# Mutating a nanobody against a carboxymuconolactone decarboxylase-like protein

The target is a carboxymuconolactone decarboxylase-like domain-containing protein from the Terrabacteria group.

Target sequence: MTTQAPERTLGAIAHGDAPVFEEIVQMHLDTLERSGLDERTYHLVRLAALVAVDSAPASYLMNLAAAQEAGLTAADAQGVTTAIAPIVGSARVVSAAGNVLRALGLDEILNENPE

Starting nanobody, numbered sequentially: QVQLQESGGGLVQPGGSLRLSCAASGFTSFELLMSWVRQAPGEGREWVSSIVIFFIVAFYAKSVKGRFTIARDNVKNTLYLLMDSLKSDDTAVYYCAKESILGGKIIDSWGQGTQVTVSS

In silico complex, binder last:
Amino acid sequence: MTTQAPERTLGAIAHGDAPVFEEIVQMHLDTLERSGLDERTYHLVRLAALVAVDSAPASYLMNLAAAQEAGLTAADAQGVTTAIAPIVGSARVVSAAGNVLRALGLDEILNENPE
Amino acid sequence: QVQLQESGGGLVQPGGSLRLSCAASGFTSFELLMSWVRQAPGEGREWVSSIVIFFIVAFYAKSVKGRFTIARDNVKNTLYLLMDSLKSDDTAVYYCAKESILGGKIIDSWGQGTQVTVSS
Repeated sequence: MTTQAPERTLGAIAHGDAPVFEEIVQMHLDTLERSGLDERTYHLVRLAALVAVDSAPASYLMNLAAAQEAGLTAADAQGVTTAIAPIVGSARVVSAAGNVLRALGLDEILNENPE
Repeated sequence: QVQLQESGGGLVQPGGSLRLSCAASGFTSFELLMSWVRQAPGEGREWVSSIVIFFIVAFYAKSVKGRFTIARDNVKNTLYLLMDSLKSDDTAVYYCAKESILGGKIIDSWGQGTQVTVSS
């Protein structure tokens, strides 16, 4: 367990991909408008897709941060997980949880819980 | 902004059970992870268990797997650690910790700790 939270930000986690991050953010904004979905529905759908494709760690934090800015809650994310778990399988959900730990720099927890 | 308060510690005999609670207040963050961490006298902090909140997936240290259970009550916003088959090696101050997103930043919050003593 780390106690260095003030030194971690979503920007620092995605640091090596700063130019790609800016392009991804612009694509996201265009996609929201063109989708015709309300912002809440848009973020729920994207979270489901990220879990389904077993997205890279940084993708989870970037999308969760955008969802938080849009007013979504942890309960909303849990609802998505509950809804899609029978479709994507428990192993995919566990992998997604592991990717959140990796994005937080907590890889050592994964070493003690082999998956 | 976020306050964590542990309770439920105490003195118990070996083989006994305890349930620790961690109440969270000041709900302004997007919760990612909640954890239990313990510290025995003269030792460093030792990670015990974590739950990734939105996937509801729990992880355990090898020393406690099979004996301890982490659980979250979303209605009460309370984290639990159910401790069974307690051993003297489990004697420690148990801390609750939370990692969350607020304003694009990851924030660590810690409680004050609750003492667990396993002694005959």

Nothing here is measured in a laboratory: all structures and mutation effects are computed predictions.

## 1. F55E/A97D

The binder's Phe55, in CDR2, sits among target Val51, Tyr60, Thr81, Val93, Ala96, Ala97 and Val100. The binder's own Ala97, in CDR3, grazes target Met1. The pair is computed to be unfavorable, and no reliable binding pose emerges. Burying a charge in that largely nonpolar pocket is probably costly, though either mutation could be responsible.

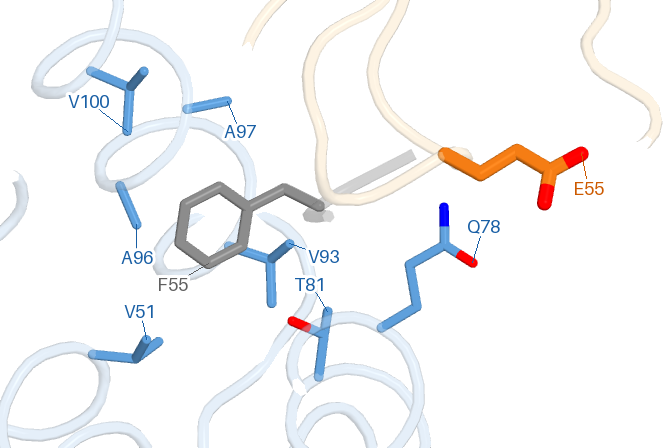
F55E laid onto the parent's pose near target Val51, Val93 and Val100, with the old side chain gray, the new one orange and target residues blue. Only one of the repeated predictions is pictured each time, with dashes for its possible hydrogen bonds; the text counts only contacts that most of the models share.

## 2. S50Y

Ser50 in CDR2 only brushes target Ile109. Tyrosine here is computed to be neutral, so the parent sequence stays. The ring rests against target Leu106 and Ile109, showing that added contact need not improve a prediction.

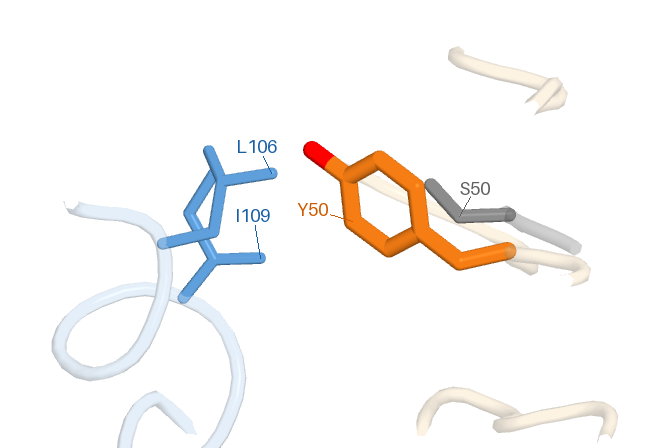
S50Y beside target Leu106 and Ile109.

## 3. I106D

Ile106 in CDR3 lies against target Leu10 and Leu104. The mutation makes little computed difference and is not kept. Aspartate finds no steady partner, suggesting that the isoleucine's contacts are dispensable.

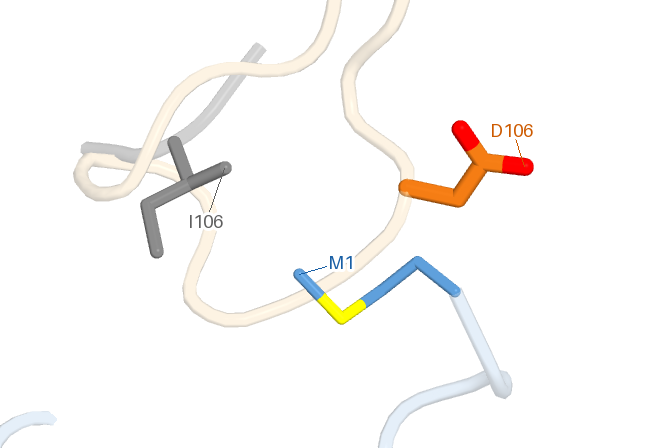
I106D with target Met1, the parent laid onto the new pose.

## 4. F55Y

This mutation adds a hydroxyl to binder Phe55, in the pocket lined by target Val51, Val93 and Val100. It is computed to be unfavorable, leaving the binder's placement uncertain. The pocket likely lacks the room or the hydrogen-bond partner that a hydroxyl needs.

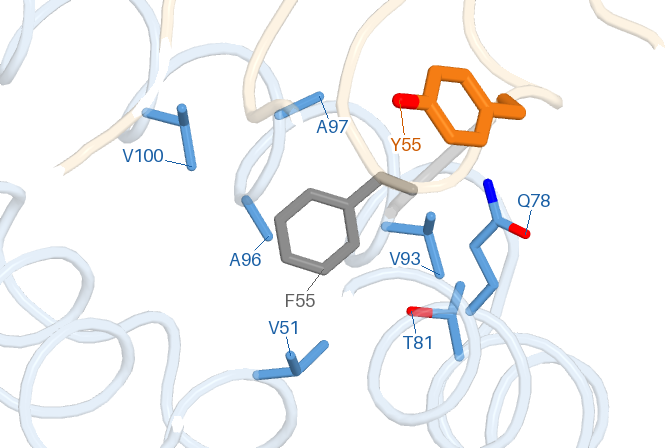
F55Y laid onto the parent's pose, among target Val51, Thr81, Val93 and Val100.

## 5. S35V/E99S

Ser35 in CDR1 grazes target Met1, while Glu99 in CDR3 lightly touches target Met1, Thr2, Arg8, Leu104 and Leu106. The computed effect is unfavorable, with no dependable pose. Such faint starting contacts do not explain the loss.

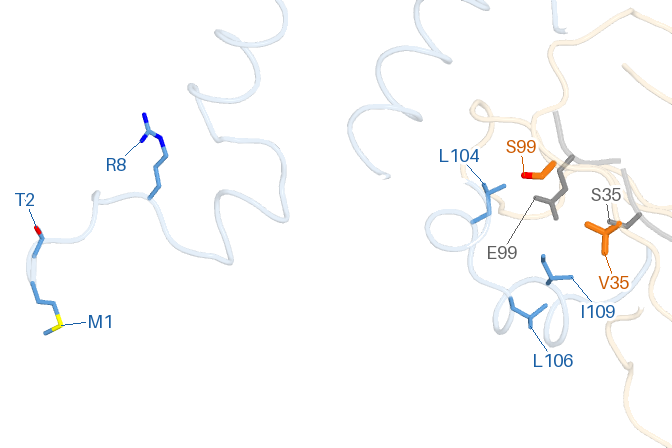
S35V/E99S with target Met1, Arg8, Leu104 and Leu106.

## 6. V52Y/G104L

Val52 in CDR2 nestles against target Ala97, Val100 and Leu101, and Gly104 in CDR3 shares a backbone hydrogen bond with target Leu10. Together the mutations are computed to be strongly unfavorable, and the binder cannot be placed reliably. Tyrosine may crowd the target helix, or leucine may prevent a loop shape that glycine allows.

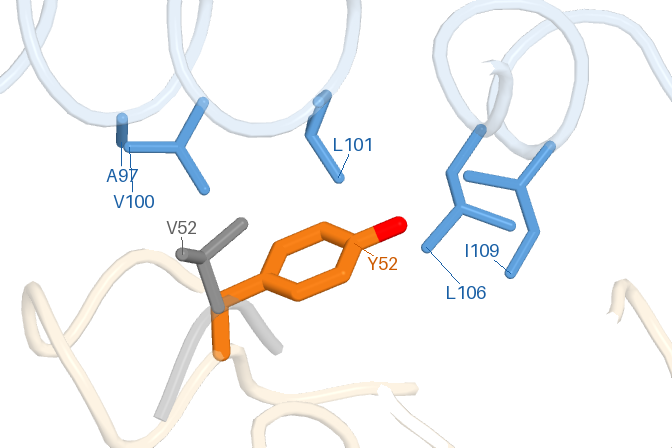
V52Y near target Ala97, Val100 and Leu101.

## 7. E31V/F59V

Glu31 in CDR1 skims target Ala74, whereas Phe59 in CDR2 spans target Ala97, Leu101, Ile109, Leu110 and Asn113. This variant is computed to be highly unfavorable and yields no trustworthy pose. Valine is probably too small to cover the ring's patch, although losing Glu31 may also matter.

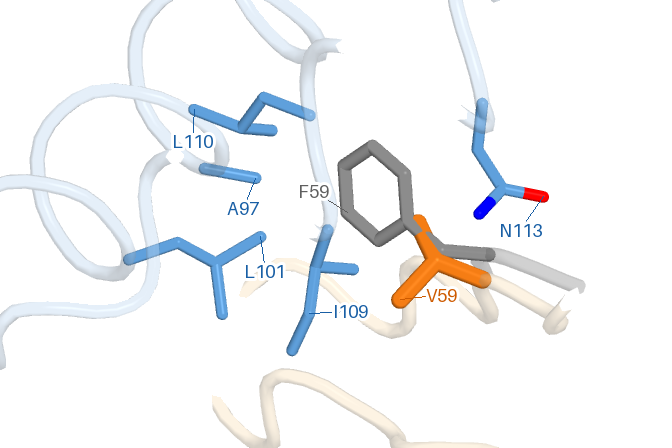
F59V with target Ala97, Leu101, Ile109, Leu110 and Asn113.

## 8. F30S/F54M

Phe30 in CDR1 covers target Leu64, Gln68, Leu72, Thr73 and Ala74. Phe54 in CDR2 touches target Leu64, Ala77 and Val100, with a backbone hydrogen bond to Thr81. The computed outcome is neutral, and the parent sequence is retained.

Ser30 keeps only Gln68, while neighboring binder Ser29 picks up Thr73. Met54 preserves the Leu64 and Ala77 contacts and the hydrogen bond, so it appears to be an adequate nonpolar substitute.

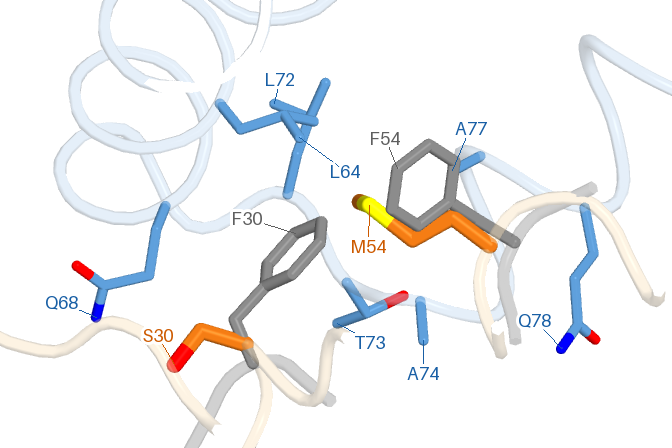
F30S/F54M near target Leu64, Gln68, Thr73 and Ala77.

## 9. F54H/V57Y

Binder Phe54, against target Leu64, Ala77 and Val100, now changes along with Val57, a CDR2 residue resting on target Val94 and Ala97. The result is computed to be strongly unfavorable, without a credible pose. Histidine may be too polar for a site that accepts methionine, or tyrosine too bulky at position 57.

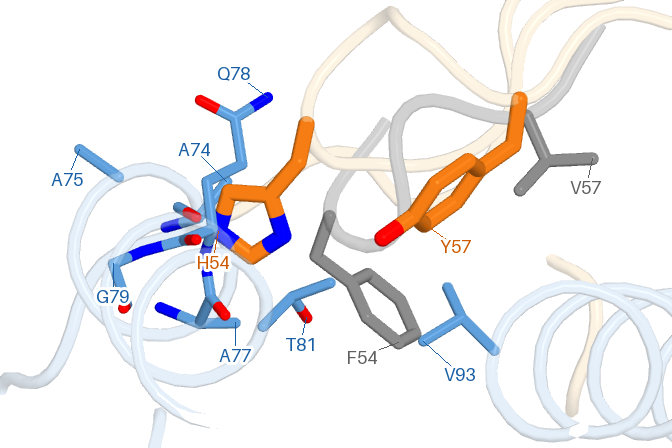
F54H/V57Y laid onto the parent's pose, near target Ala77, Gln78, Thr81 and Val93.

## 10. I53V/I101L

Ile53 in CDR2 makes a backbone hydrogen bond to target Gln78, and Ile101 in CDR3 contacts target Leu64 and Ala65. The pair is computed to be favorable and enters the parent sequence.

Val53 keeps its bond, while binder Leu101 retains both contacts and adds a backbone hydrogen bond to target Gln68. Subtle changes in shape may help the loops settle, but neither mutation can be credited alone.

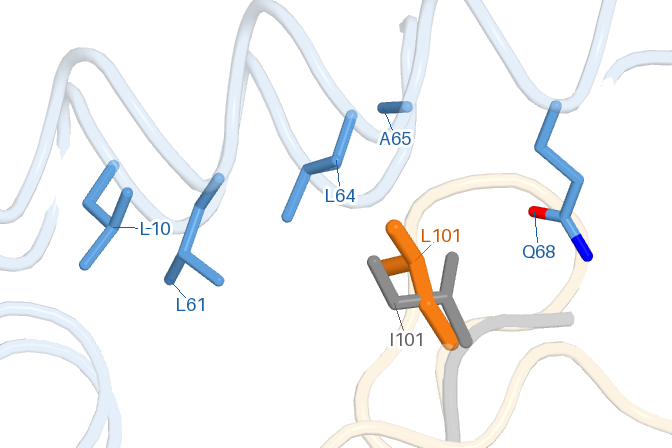
I101L beside target Leu64, Ala65 and Gln68.

## 11. L33F/I56L

Leu33 in CDR1 meets target Leu101 and Leu104, and Ile56 in CDR2 leans on target Gln78. Changing both is computed to be very unfavorable, and the pose becomes uncertain. A rigid ring may fit poorly against the target leucines, though altered branching at position 56 could contribute.

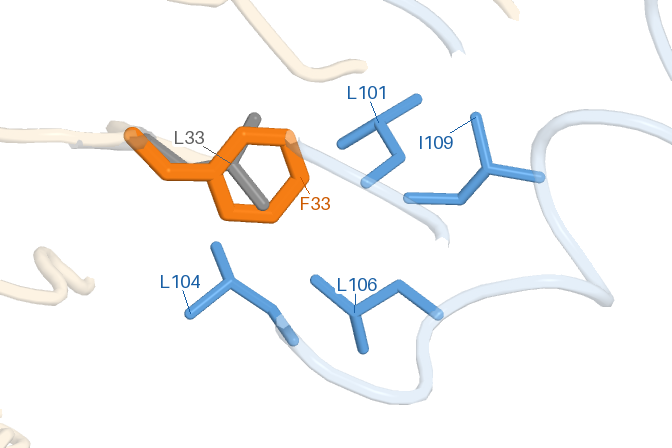
L33F near target Leu101 and Leu104.

## 12. V52I/L101Y

Binder Val52 faces target Ala97, Val100 and Leu101, while the binder's own Leu101 faces target Leu64 and Ala65. Enlarging both is computed to be strongly unfavorable, with no reliable placement. Crowding is plausible at either site, and at position 52 it would agree with the earlier tyrosine variant.

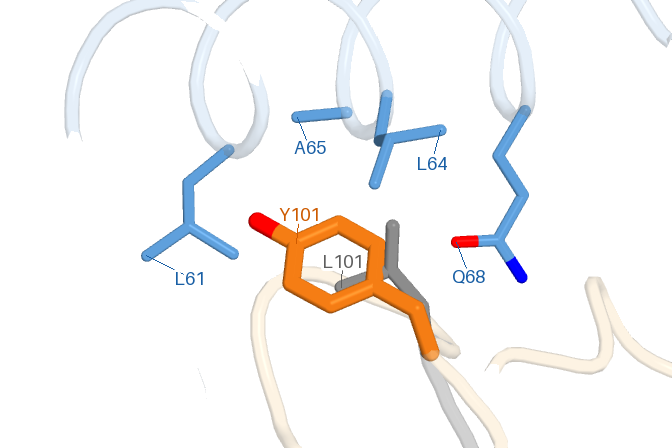
L101Y with target Leu61, Leu64, Ala65 and Gln68.

## 13. F55L

In the current parent sequence, Phe55 contacts target Val51, Thr81, Val93, Ala96, Ala97 and Val100. Leucine is computed to be strongly favorable and is carried forward.

Leu55 touches only Thr81, Val93, Ala96 and Ala97, and binder Val53 loses its bond to target Gln78. However, binder Phe54 now reaches target Leu47 and Val100, and binder Val57 reaches Val93. A smaller side chain that stays nonpolar, unlike glutamate or tyrosine, probably lets the whole loop seat better.

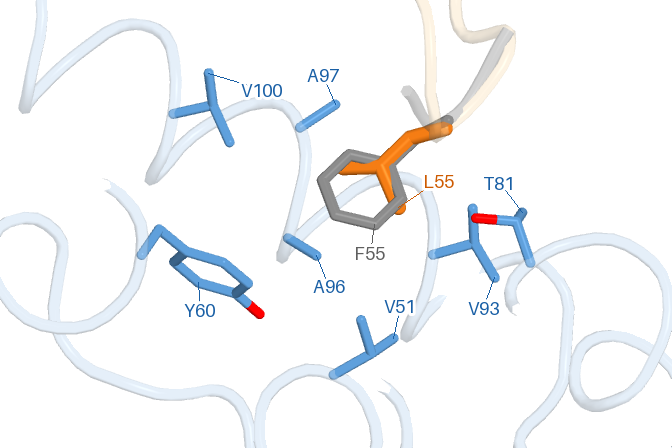
F55L among target Val51, Thr81, Val93, Ala96, Ala97 and Val100.

## 14. T28G/E99L

Neither Thr28 in CDR1 nor Glu99 in CDR3 holds a steady target contact. This variant is computed to be favorable and becomes the parent sequence.

Gly28 remains without a partner, but Leu99 meets target Leu104, and the backbone bond to target Gln68 passes from binder Leu101 to Gly103. Leucine may supply nonpolar packing that the earlier serine could not, though glycine's flexibility may also help.

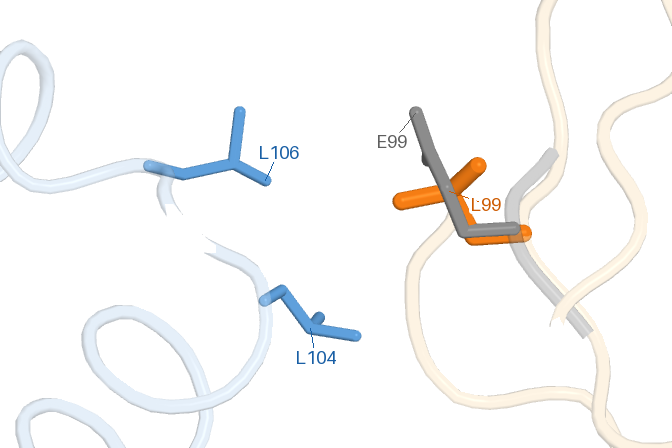
E99L beside target Leu104 and Leu106.

## 15. I56G/D108E

Binder Ile56 rests on target Gln78, while Asp108 in CDR3 has no consistent partner. The mutations are computed to be neutral and are left behind. Gly56 gives up the contact and Glu108 merely grazes target Pro6, suggesting that neither side chain carries much of the interface.

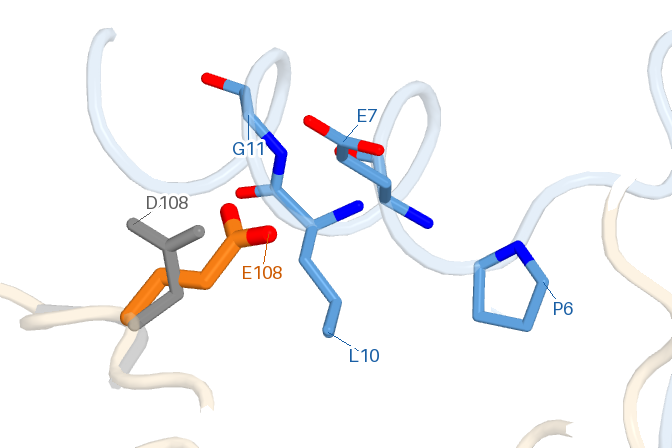
D108E near target Pro6 and Glu7, the parent laid onto the new pose.

## 16. E31R/L102I

Binder Glu31 lightly touches target Ala74, as Leu102 in CDR3 does target Gln68. The computed effect is strongly unfavorable. Both replacements keep those faint contacts, binder Phe30 loses target Leu72, and the Gln68 bond returns to binder Leu101. These small shifts do not account for so large a drop.

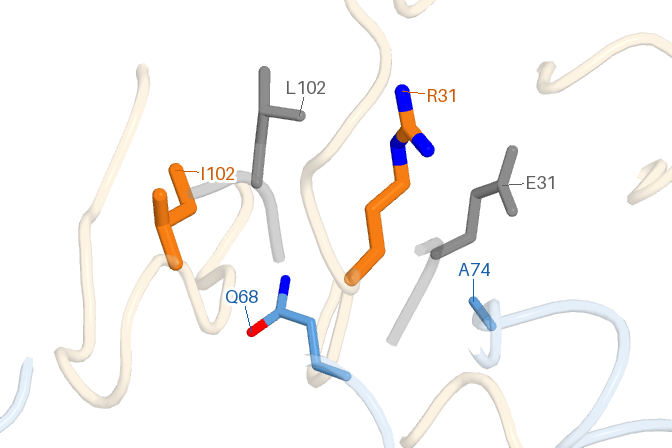
E31R/L102I with target Gln68 and Ala74.

## 17. L101I/L102S

Binder Leu101 lies on target Leu64 and Ala65, and its neighbor Leu102 skims target Gln68. The pair is computed to be neutral, so the parent sequence stands. Ile101 touches all three target residues, while Ser102 still only brushes Gln68. Position 101 appears to accept either leucine or isoleucine.

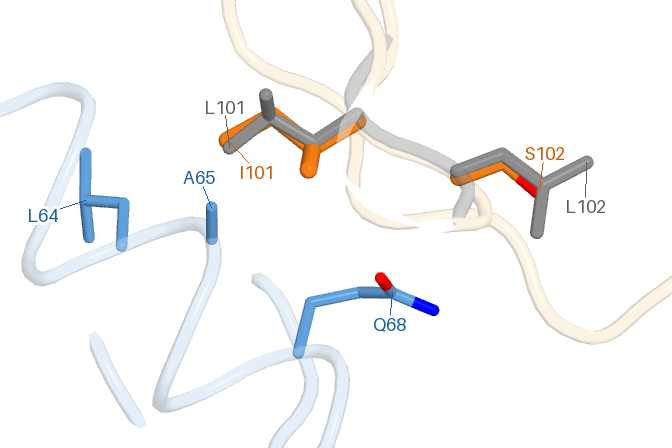
L101I/L102S near target Leu64, Ala65 and Gln68.

## What the predictions favor

The best design is variant 14, which carries T28G/I53V/F55L/E99L/I101L. It is computed to be far more favorable than the start, with a confidently predicted interface.

Final sequence: QVQLQESGGGLVQPGGSLRLSCAASGFGSFELLMSWVRQAPGEGREWVSSIVVFLIVAFYAKSVKGRFTIARDNVKNTLYLLMDSLKSDDTAVYYCAKLSLLGGKIIDSWGQGTQVTVSS

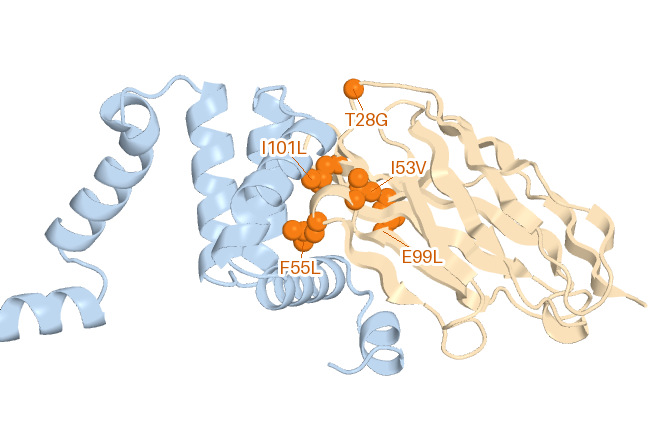
The final complex, with the target pale blue, the binder pale orange and side chains that differ from the start as orange spheres.

The predictions favor a nonpolar CDR2 fitted closely to the target's helices, especially from Val93 to Leu101. The clearest preference is at binder position 55, where leucine outperforms both phenylalanine and tyrosine. Evidence from paired mutations is less direct, but supports compact valines at 52 and 57, phenylalanine or methionine at 54, and a broad ring at 59. Around this core, the predictions favor leucines at binder positions 33 and 99 against target Leu104, and leucine or isoleucine at 101 against target Leu64 and Ala65.

Binder positions 30, 50 and 106 tolerate the substitutions tried. Glu31 is safer retained, since both variants that replace it fare much worse, although neither isolates its effect. Above all, the predictions argue against polar groups at 54 and 55, a small residue at 59, and extra bulk at 33, 52, 57 or 101.